Scientist: The target is a bacterial DUF6985 domain-containing protein: MLHDIFGEITFDIGWKRETDISLFGKNYTVKLKIQAYFEEDGITQEQEKSYLAYREDEAGKLHAAEALLRSYSDAPTTRFCPKTLLFGRDGSCALLFDDVEEPEEGIAVCLLPEEKVVSQDEYL

The starting design is a 65-residue minibinder: GGNEMLSPKELAYFYRFLKMLKKKFPKSKEMQELASKLLGKKSISKKGVRAVEKLIYRDISPEQN

In silico complex, binder last:
């Protein structure tokens, strides 16, 4: 479907499309995912607001993510691979990473409502 | 965290979701086992919900887990 805020998105256990981000001077194509179990659940106003807030200062939020990853690892570009930019039903926003040192764990870099790093088990 | 239990309304909603996941991923042994385990419970914690969501949101490839 064509959404006024999110653009061209498709439903598959949430709405999704691809998006490009820049981290540590590298470009990544990641999944933009808008959380929903069923299509009839729709997209919440909280999800719309968090995406607009992310878009308003995307560079600032991605720079904050870089700083958080550097505090977590001496070699963040080789350890962490971004996979999903997730917008939760409550308006939370996080960037999910695979972690080559802890492949079964992965991490989440929370961007909204606050900036922090947690394990994906704890975030999700 | 995550030891809070789903309310009865939340539980019914989550059961519906688990049944859909079993149909959508019939070949995923991990999804079948987790969904069947949780469907057999009279209550589900938020930790159980996060375990399911981890399978979905971390790996979105077409084969799905």
């Amino acid at each position: 479907m064509l959404h006024d805020i999110f653009g061209e998105i498709t439903f598959d256990i949430g709405w999704k499309r691809e998006t490009d981000i820049s981290l540590f001077g590298k470009n990544y194509t990641v999944k933009l995912k808008i959380q929903a179990y069923f299509e009839e659940d729709g997209i919440t106003q909280e999800q719309e607001k968090s995406y607009l807030a992310y878009r308003e200062d995307e560079a600032g939020k991605l720079h904050a993510a870089e700083a958080l990853l550097r505090s977590y690892s001496d070699a963040p570009t080789t350890r962490f691979c971004p996979k999903t930019l997730l917008f939760g039903r409550d308006g939370s926003c996080a960037l999910l990473f695979d972690d080559v040192e802890e492949p079964e764990e992965g991490i989440a870099v929370c961007l909204l409502p606050e900036e922090k790093v947690v394990s994906q088990d704890e975030y999700l | 965290g995550g030891n809070e239990m789903l309310s009865p309304k939340e539980l019914a909603y989550f059961y519906r979701f688990l049944k859909m996941l079993k149909k959508k991923f019939p070949k995923s042994k991990e999804m079948q086992e987790l969904a069947s385990k949780l469907l057999g419970k009279k209550s589900i914690s938020k930790k159980g919900v996060r375990a399911v969501e981890k399978l979905i949101y971390r790996d979105i490839s077409p084969e799905q887990n």

How does it sit?

Colleague: All structures and binding outcomes here are computed, not measured. In the binder's first helix, Tyr13, Phe14, Phe17 and Met20 cover a hydrophobic patch formed by target Ile13, Tyr37 and Phe38. Binder Arg16 and Lys24 flank it, making salt bridges to target Glu40 and Asp12. The third helix reaches across to target Leu124 and the acidic loop around Glu104.

Scientist: I'm thinking about Arg16Tyr + Glu53Asn + Ile56Ala for the binder. Worth it?

Colleague: Probably not; binding is predicted to fall. Tyr16 still rests on target Phe38 but, being uncharged, loses the Glu40 salt bridge. In the third helix, Ala56 no longer reaches target Ile13. These losses may outweigh Asn53's added hydrogen bond to the target's Leu124 backbone.

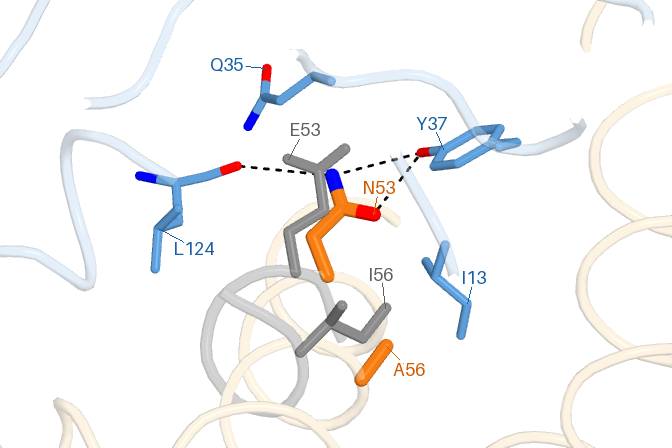
Glu53Asn and Ile56Ala near target Ile13, Tyr37 and Leu124, with old side chains gray, new ones orange and target residues blue. Each close-up shows one of several predicted models, with close polar atoms joined by dashes; the text counts only contacts that most of the models share.

Scientist: Does Gly2Asp + Tyr57Leu + Ile60Pro bind better or worse than the start?

Colleague: Better; predicted binding improves, and this becomes the working design. In the third helix, Leu57 gives up tyrosine's contacts with target Lys33 and Gln35, keeps Leu124 and gains Leu96. Leucine among leucines is a plausible hydrophobic match, though the loop substitutions, neither in steady contact, could also contribute.

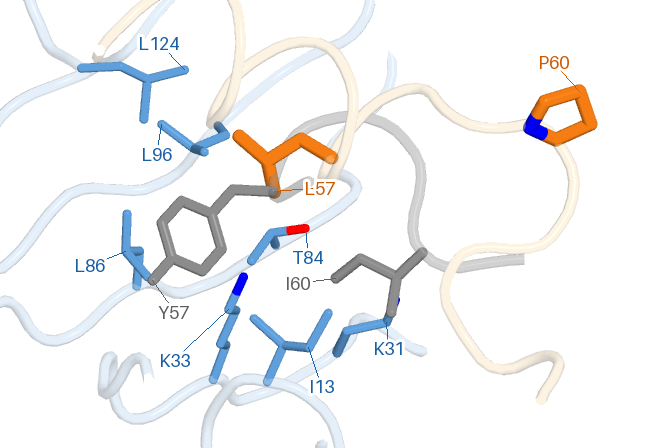
Tyr57Leu and Ile60Pro near target Lys33, Leu96 and Leu124.

Scientist: What consequence does Glu33Lys + Arg58Lys have?

Colleague: Essentially none; computed binding is unchanged. Binder position 33, in the second helix, is off the interface. In the third, Lys58 loses arginine's salt bridge to target Asp98 and its hydrogen bonds to Gln120 and the Glu105 backbone, so that network seems dispensable.

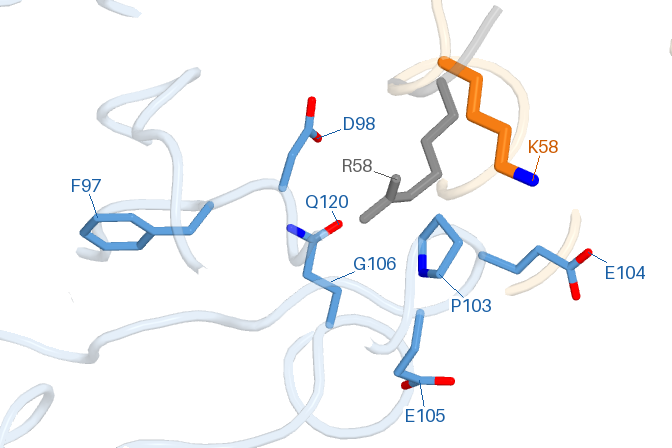
Arg58Lys near target Asp98, Glu105 and Gln120.

Scientist: How would you categorise Phe17His + Glu53Gln + Arg58Leu?

Colleague: Strongly affinity-reducing in the prediction, with no reliable bound arrangement. Binder Phe17 lay against target Ile13, Tyr37 and Phe38, and polar histidine may suit that patch poorly, but the other substitutions also alter contacting residues.

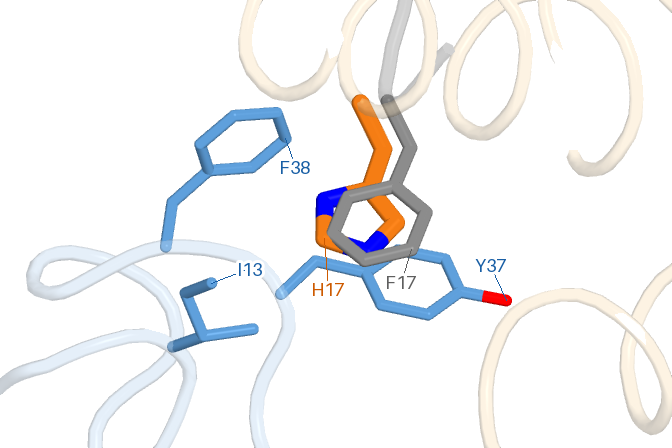
Phe17His near target Ile13, Tyr37 and Phe38.

Scientist: Is the Arg50Phe + Pro62Gln variant predicted to bind more strongly?

Colleague: No, it appears weaker. Third-helix Phe50 touches target Leu124 as arginine did, and loop position 62 stays unengaged. Elsewhere, binder Tyr13 gains packing against target Asp41, while binder Met20 and Leu57 slip off target Ile13 and Leu96, perhaps reflecting a poorer overall fit.

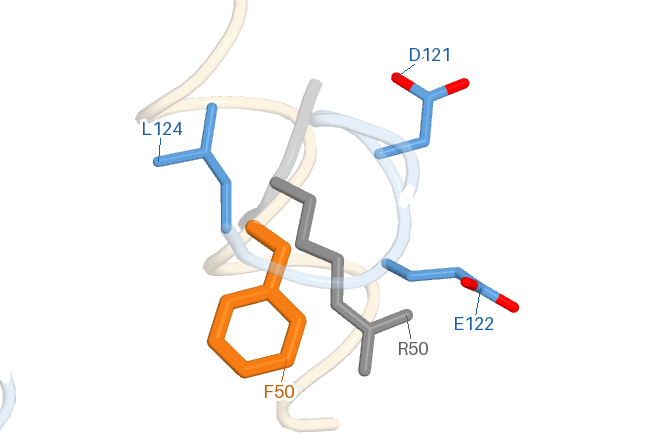
Arg50Phe near target Asp121 and Leu124.

Scientist: Would Phe17Tyr + Glu63Lys be worthwhile?

Colleague: Probably not; binding is expected to drop. Tyr17 keeps phenylalanine's partners, and loop residue 63 has none. However, binder Met20 leaves target Ile13, and binder Glu53 loses its hydrogen bond to target Tyr37. The extra hydroxyl may be hard to accommodate.

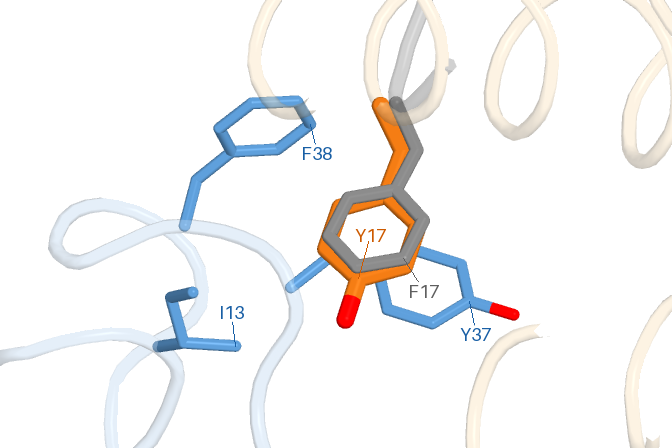
Phe17Tyr beside target Ile13, Tyr37 and Phe38.

Scientist: I'm deciding whether to order Tyr13Glu + Phe17Met. Better or worse than the working design?

Colleague: Much worse, by prediction, and the binder cannot be placed with confidence. Its Tyr13 lay against target Tyr37 and Phe38 and hydrogen-bonded to Asp41. Both substitutions remove aromatic rings from the patch, and glutamate might also repel that aspartate.

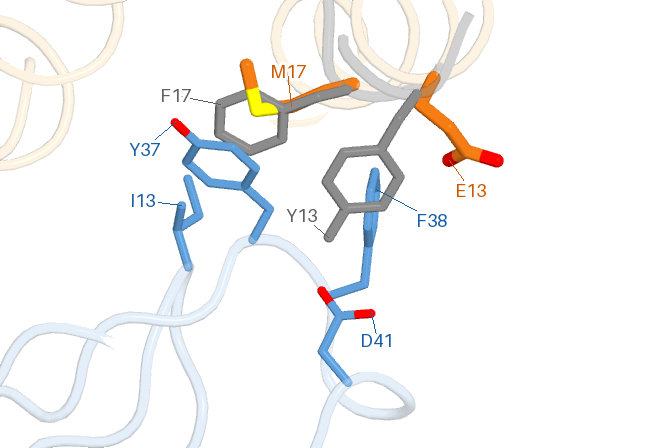
Tyr13Glu and Phe17Met near target Tyr37, Phe38 and Asp41.

Scientist: What does Leu21Phe + Phe25Leu + Arg50Ala do to binding?

Colleague: Modelled binding becomes far weaker, leaving no dependable structure. First-helix Leu21 grazed target Ile13, loop residue Phe25 pressed against it, and Arg50 met target Leu124. Reshaping one contact while trimming the other may be too disruptive, though no single cause is isolated.

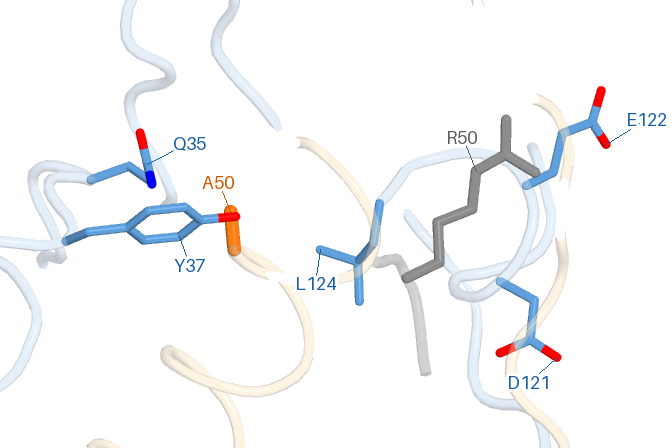
Arg50Ala, laid onto the earlier design's pose, near target Tyr37, Asp121 and Leu124.

Scientist: Is Phe17Asp + Val49Asp + Glu63Trp affinity-enhancing, reducing or neutral?

Colleague: It is predicted to be sharply affinity-reducing, with no trustworthy placement. Aspartate replaces both the ring on the hydrophobic patch and a third-helix valine that brushed target Tyr37. Burying those charges would probably be costly. Position 63 had no stable contact to lose.

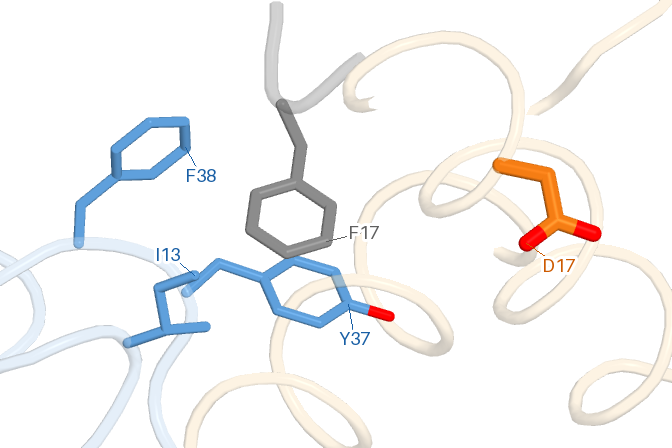
Phe17Asp, overlaid on the earlier design's pose, near target Ile13, Tyr37 and Phe38.

Scientist: Should I expect Arg16Val + Arg58His to bind more strongly?

Colleague: No, it is predicted to bind more weakly. Val16 loses the salt bridge to target Glu40 and only skims Phe38. His58 disengages, and binder Met20 leaves target Ileu13. Since losing Arg58's contacts was tolerated earlier, position 16 is the likelier cause.

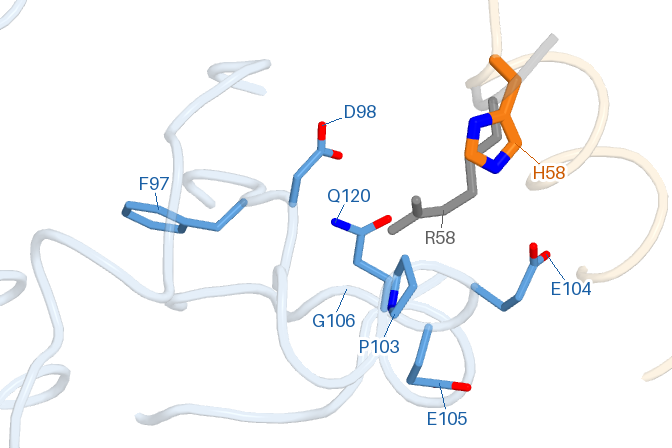
Arg58His near target Asp98, Glu105 and Gln120.

Scientist: Is Phe14Tyr + Lys54Arg + Ile56Val worth trying?

Colleague: Probably not; a loss of binding is predicted. Tyr14 and Val56 still meet target Tyr37 and Ile13, respectively. Third-helix Arg54 keeps the salt bridge to target Asp121 but loses lysine's packing there and its hydrogen bond to the Glu104 backbone. Binder Asp2 also approaches target Asp121, possibly adding repulsion.

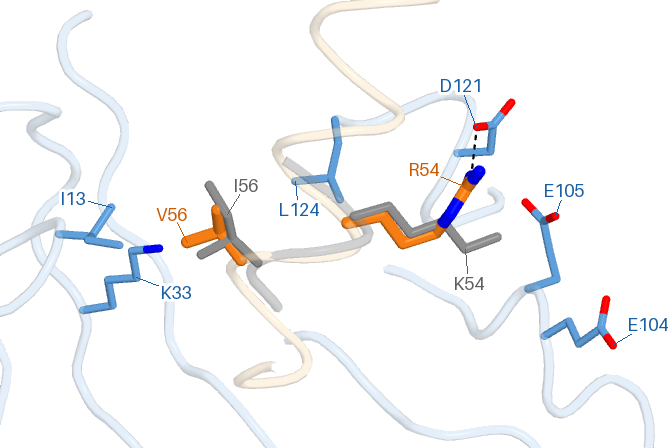
Lys54Arg and Ile56Val near target Ile13, Glu104 and Asp121.

Scientist: Would Leu21Val + Lys24Trp bind better or worse?

Colleague: Worse; computed binding drops steeply. Val21 loses a faint touch on target Ile13. Trp24 lies against target Asp12 and Ile13 but cannot form lysine's salt bridge, suggesting that bulk is a poor replacement for charge here.

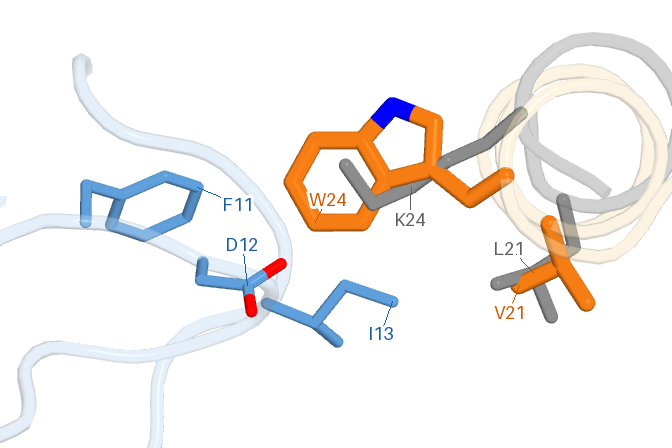
Leu21Val and Lys24Trp near target Asp12 and Ile13.

Scientist: What follows from Glu53Arg + Glu63Lys?

Colleague: Binding is predicted to weaken. Arg53 still hydrogen-bonds to target Tyr37 and adds a bond to the Leu124 backbone, but stops packing against the tyrosine. Binder Met20 loses target Ile13, and Lys63 stays free. Arginine may be too long here, although the contacts don't settle it.

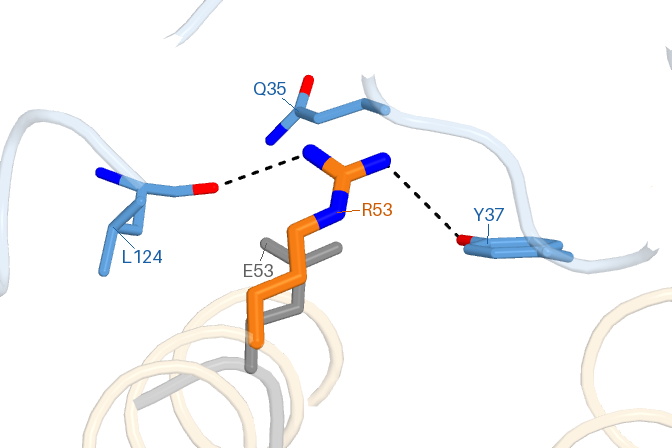
Glu53Arg near target Tyr37 and Leu124.

Scientist: Which category fits Phe25Met + Arg58Asn + Glu63His?

Colleague: Affinity-neutral, as modelled. Met25 only grazes target Ile13 and Asn58 loses arginine's network, while His63 now touches target Ile13 and hydrogen-bonds to Asp12. Binder Leu21 also settles onto that isoleucine as Met20 and Lys24 leave it. Gains and losses may cancel.

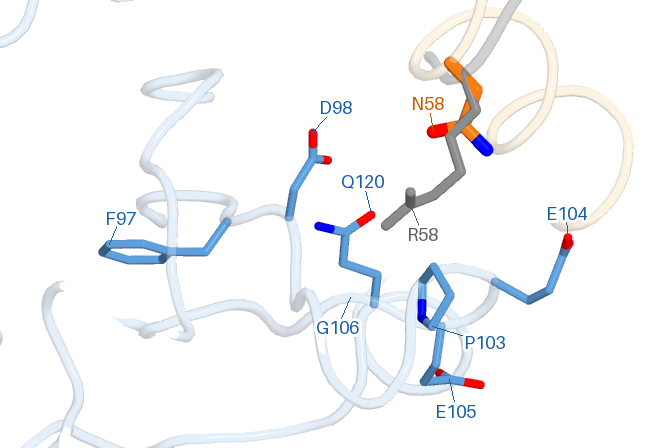
Arg58Asn near target Asp98, Glu105 and Gln120.

Scientist: Is Tyr15Lys + Glu53Asp predicted to bind more strongly?

Colleague: Yes, it appears stronger and becomes the working design. Asp53 keeps glutamate's hydrogen bond and packing with target Tyr37, while first-helix position 15 remains out of contact. The contacts don't explain the gain; a shorter acid or added positive charge near an acidic target might help.

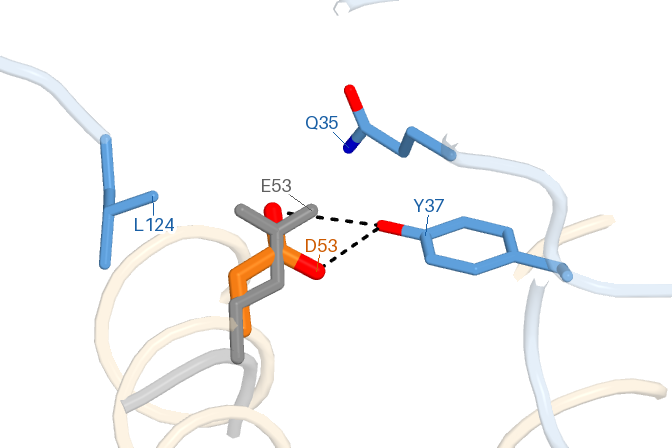
Glu53Asp near target Gln35, Tyr37 and Leu124.

Scientist: What about Met5Leu + Lys19Ala + Ser61Asn? Worth it?

Colleague: Not for binding; no change is expected. Loop positions 5 and 61 and first-helix position 19 make no lasting contact with the target before or after.

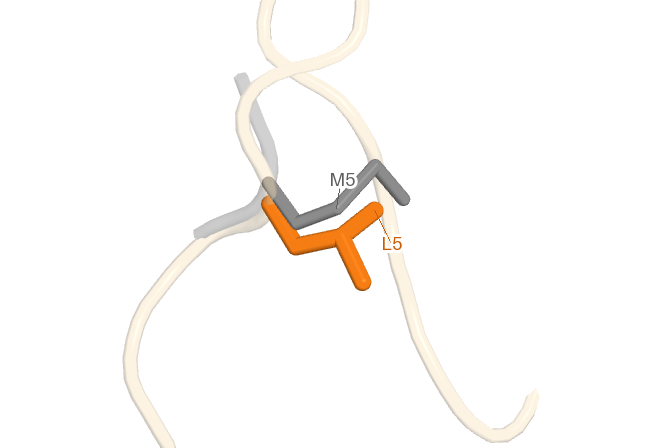
Met5Leu, with no target residue close enough to draw.

Scientist: If I order Met5Leu + Pro26Lys + Ser28His, should it bind better or worse?

Colleague: Better; modelled binding improves, so these substitutions carry forward. None of these loop residues holds the target directly. Elsewhere, binder Asp59 gains a salt bridge to target Lys16, while binder Asp53 loses packing against target Tyr37 and binder Lys54 loses a salt bridge to target Glu105. The benefit is presumably indirect, and its source is unclear.

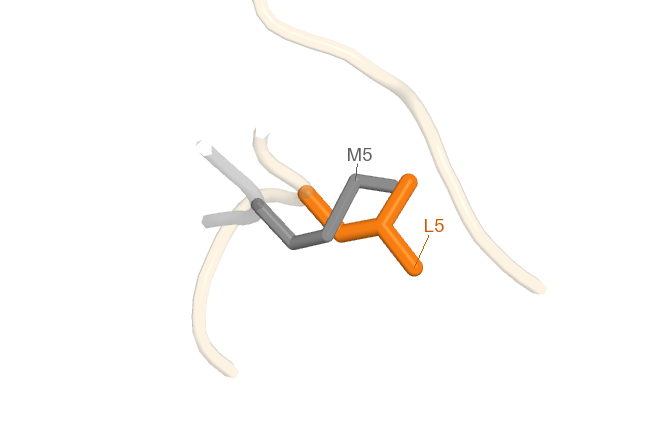
Met5Leu, without any target residue near enough to show.

Scientist: What effect does Phe17Glu + Asp53Arg have?

Colleague: Predicted binding becomes much weaker, and no convincing complex emerges. Glutamate puts charge where phenylalanine covered the hydrophobic patch, and arginine reverses the charge beside target Tyr37. Either could contribute.

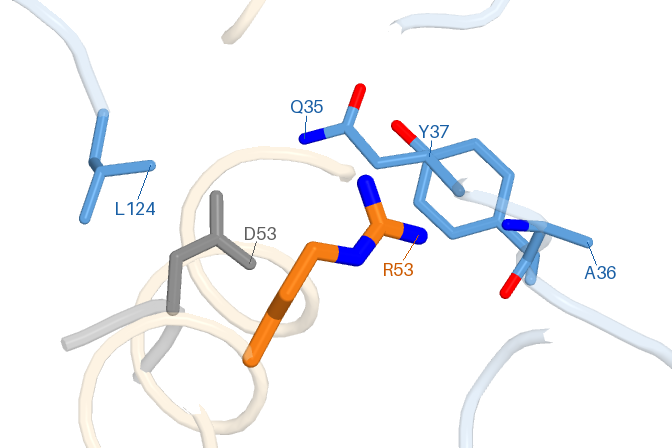
Asp53Arg near target Gln35, Tyr37 and Leu124.

Scientist: Which design is best overall?

Colleague: The one combining Gly2Asp + Tyr57Leu + Ile60Pro, Tyr15Lys + Glu53Asp, and Met5Leu + Pro26Lys + Ser28His. It is predicted to bind far better than the start, with a confidently modelled interface. Its sequence is: GDNELLSPKELAYFKRFLKMLKKKFKKHKEMQELASKLLGKKSISKKGVRAVDKLILRDPSPEQN

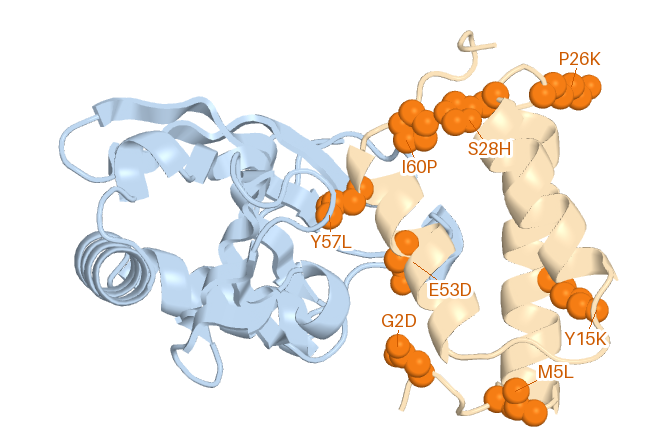
The whole final complex, with the target pale blue, the binder pale orange and side chains that differ from the start as orange spheres.

Scientist: So what does this target want from a binder?

Colleague: The predictions favor hydrophobic cover over target Ile13, Tyr37 and Phe38, supplied by aromatic binder residues at 13, 14 and 17 and supported by Met20, Phe25 and Ile56. Every variant replacing Phe17 fares worse, even with tyrosine. At the rim, they favor binder Arg16, Lys24 and Lys54 opposite target Glu40, Asp12 and Asp121, and binder Asp59 opposite target Lys16 and Lys31. In the third helix, they lean toward a short acid at 53 for target Tyr37, leucine at 57 for target Leu96, and keeping Arg50 beside target Leu124. Binder Arg58 looks replaceable.

They argue against putting charge on the hydrophobic patch, shrinking the side chains that cover it, placing arginine at 53, or giving up the salt bridges at 16 and 24. Because every variant combines substitutions, each preference for a single position remains an inference.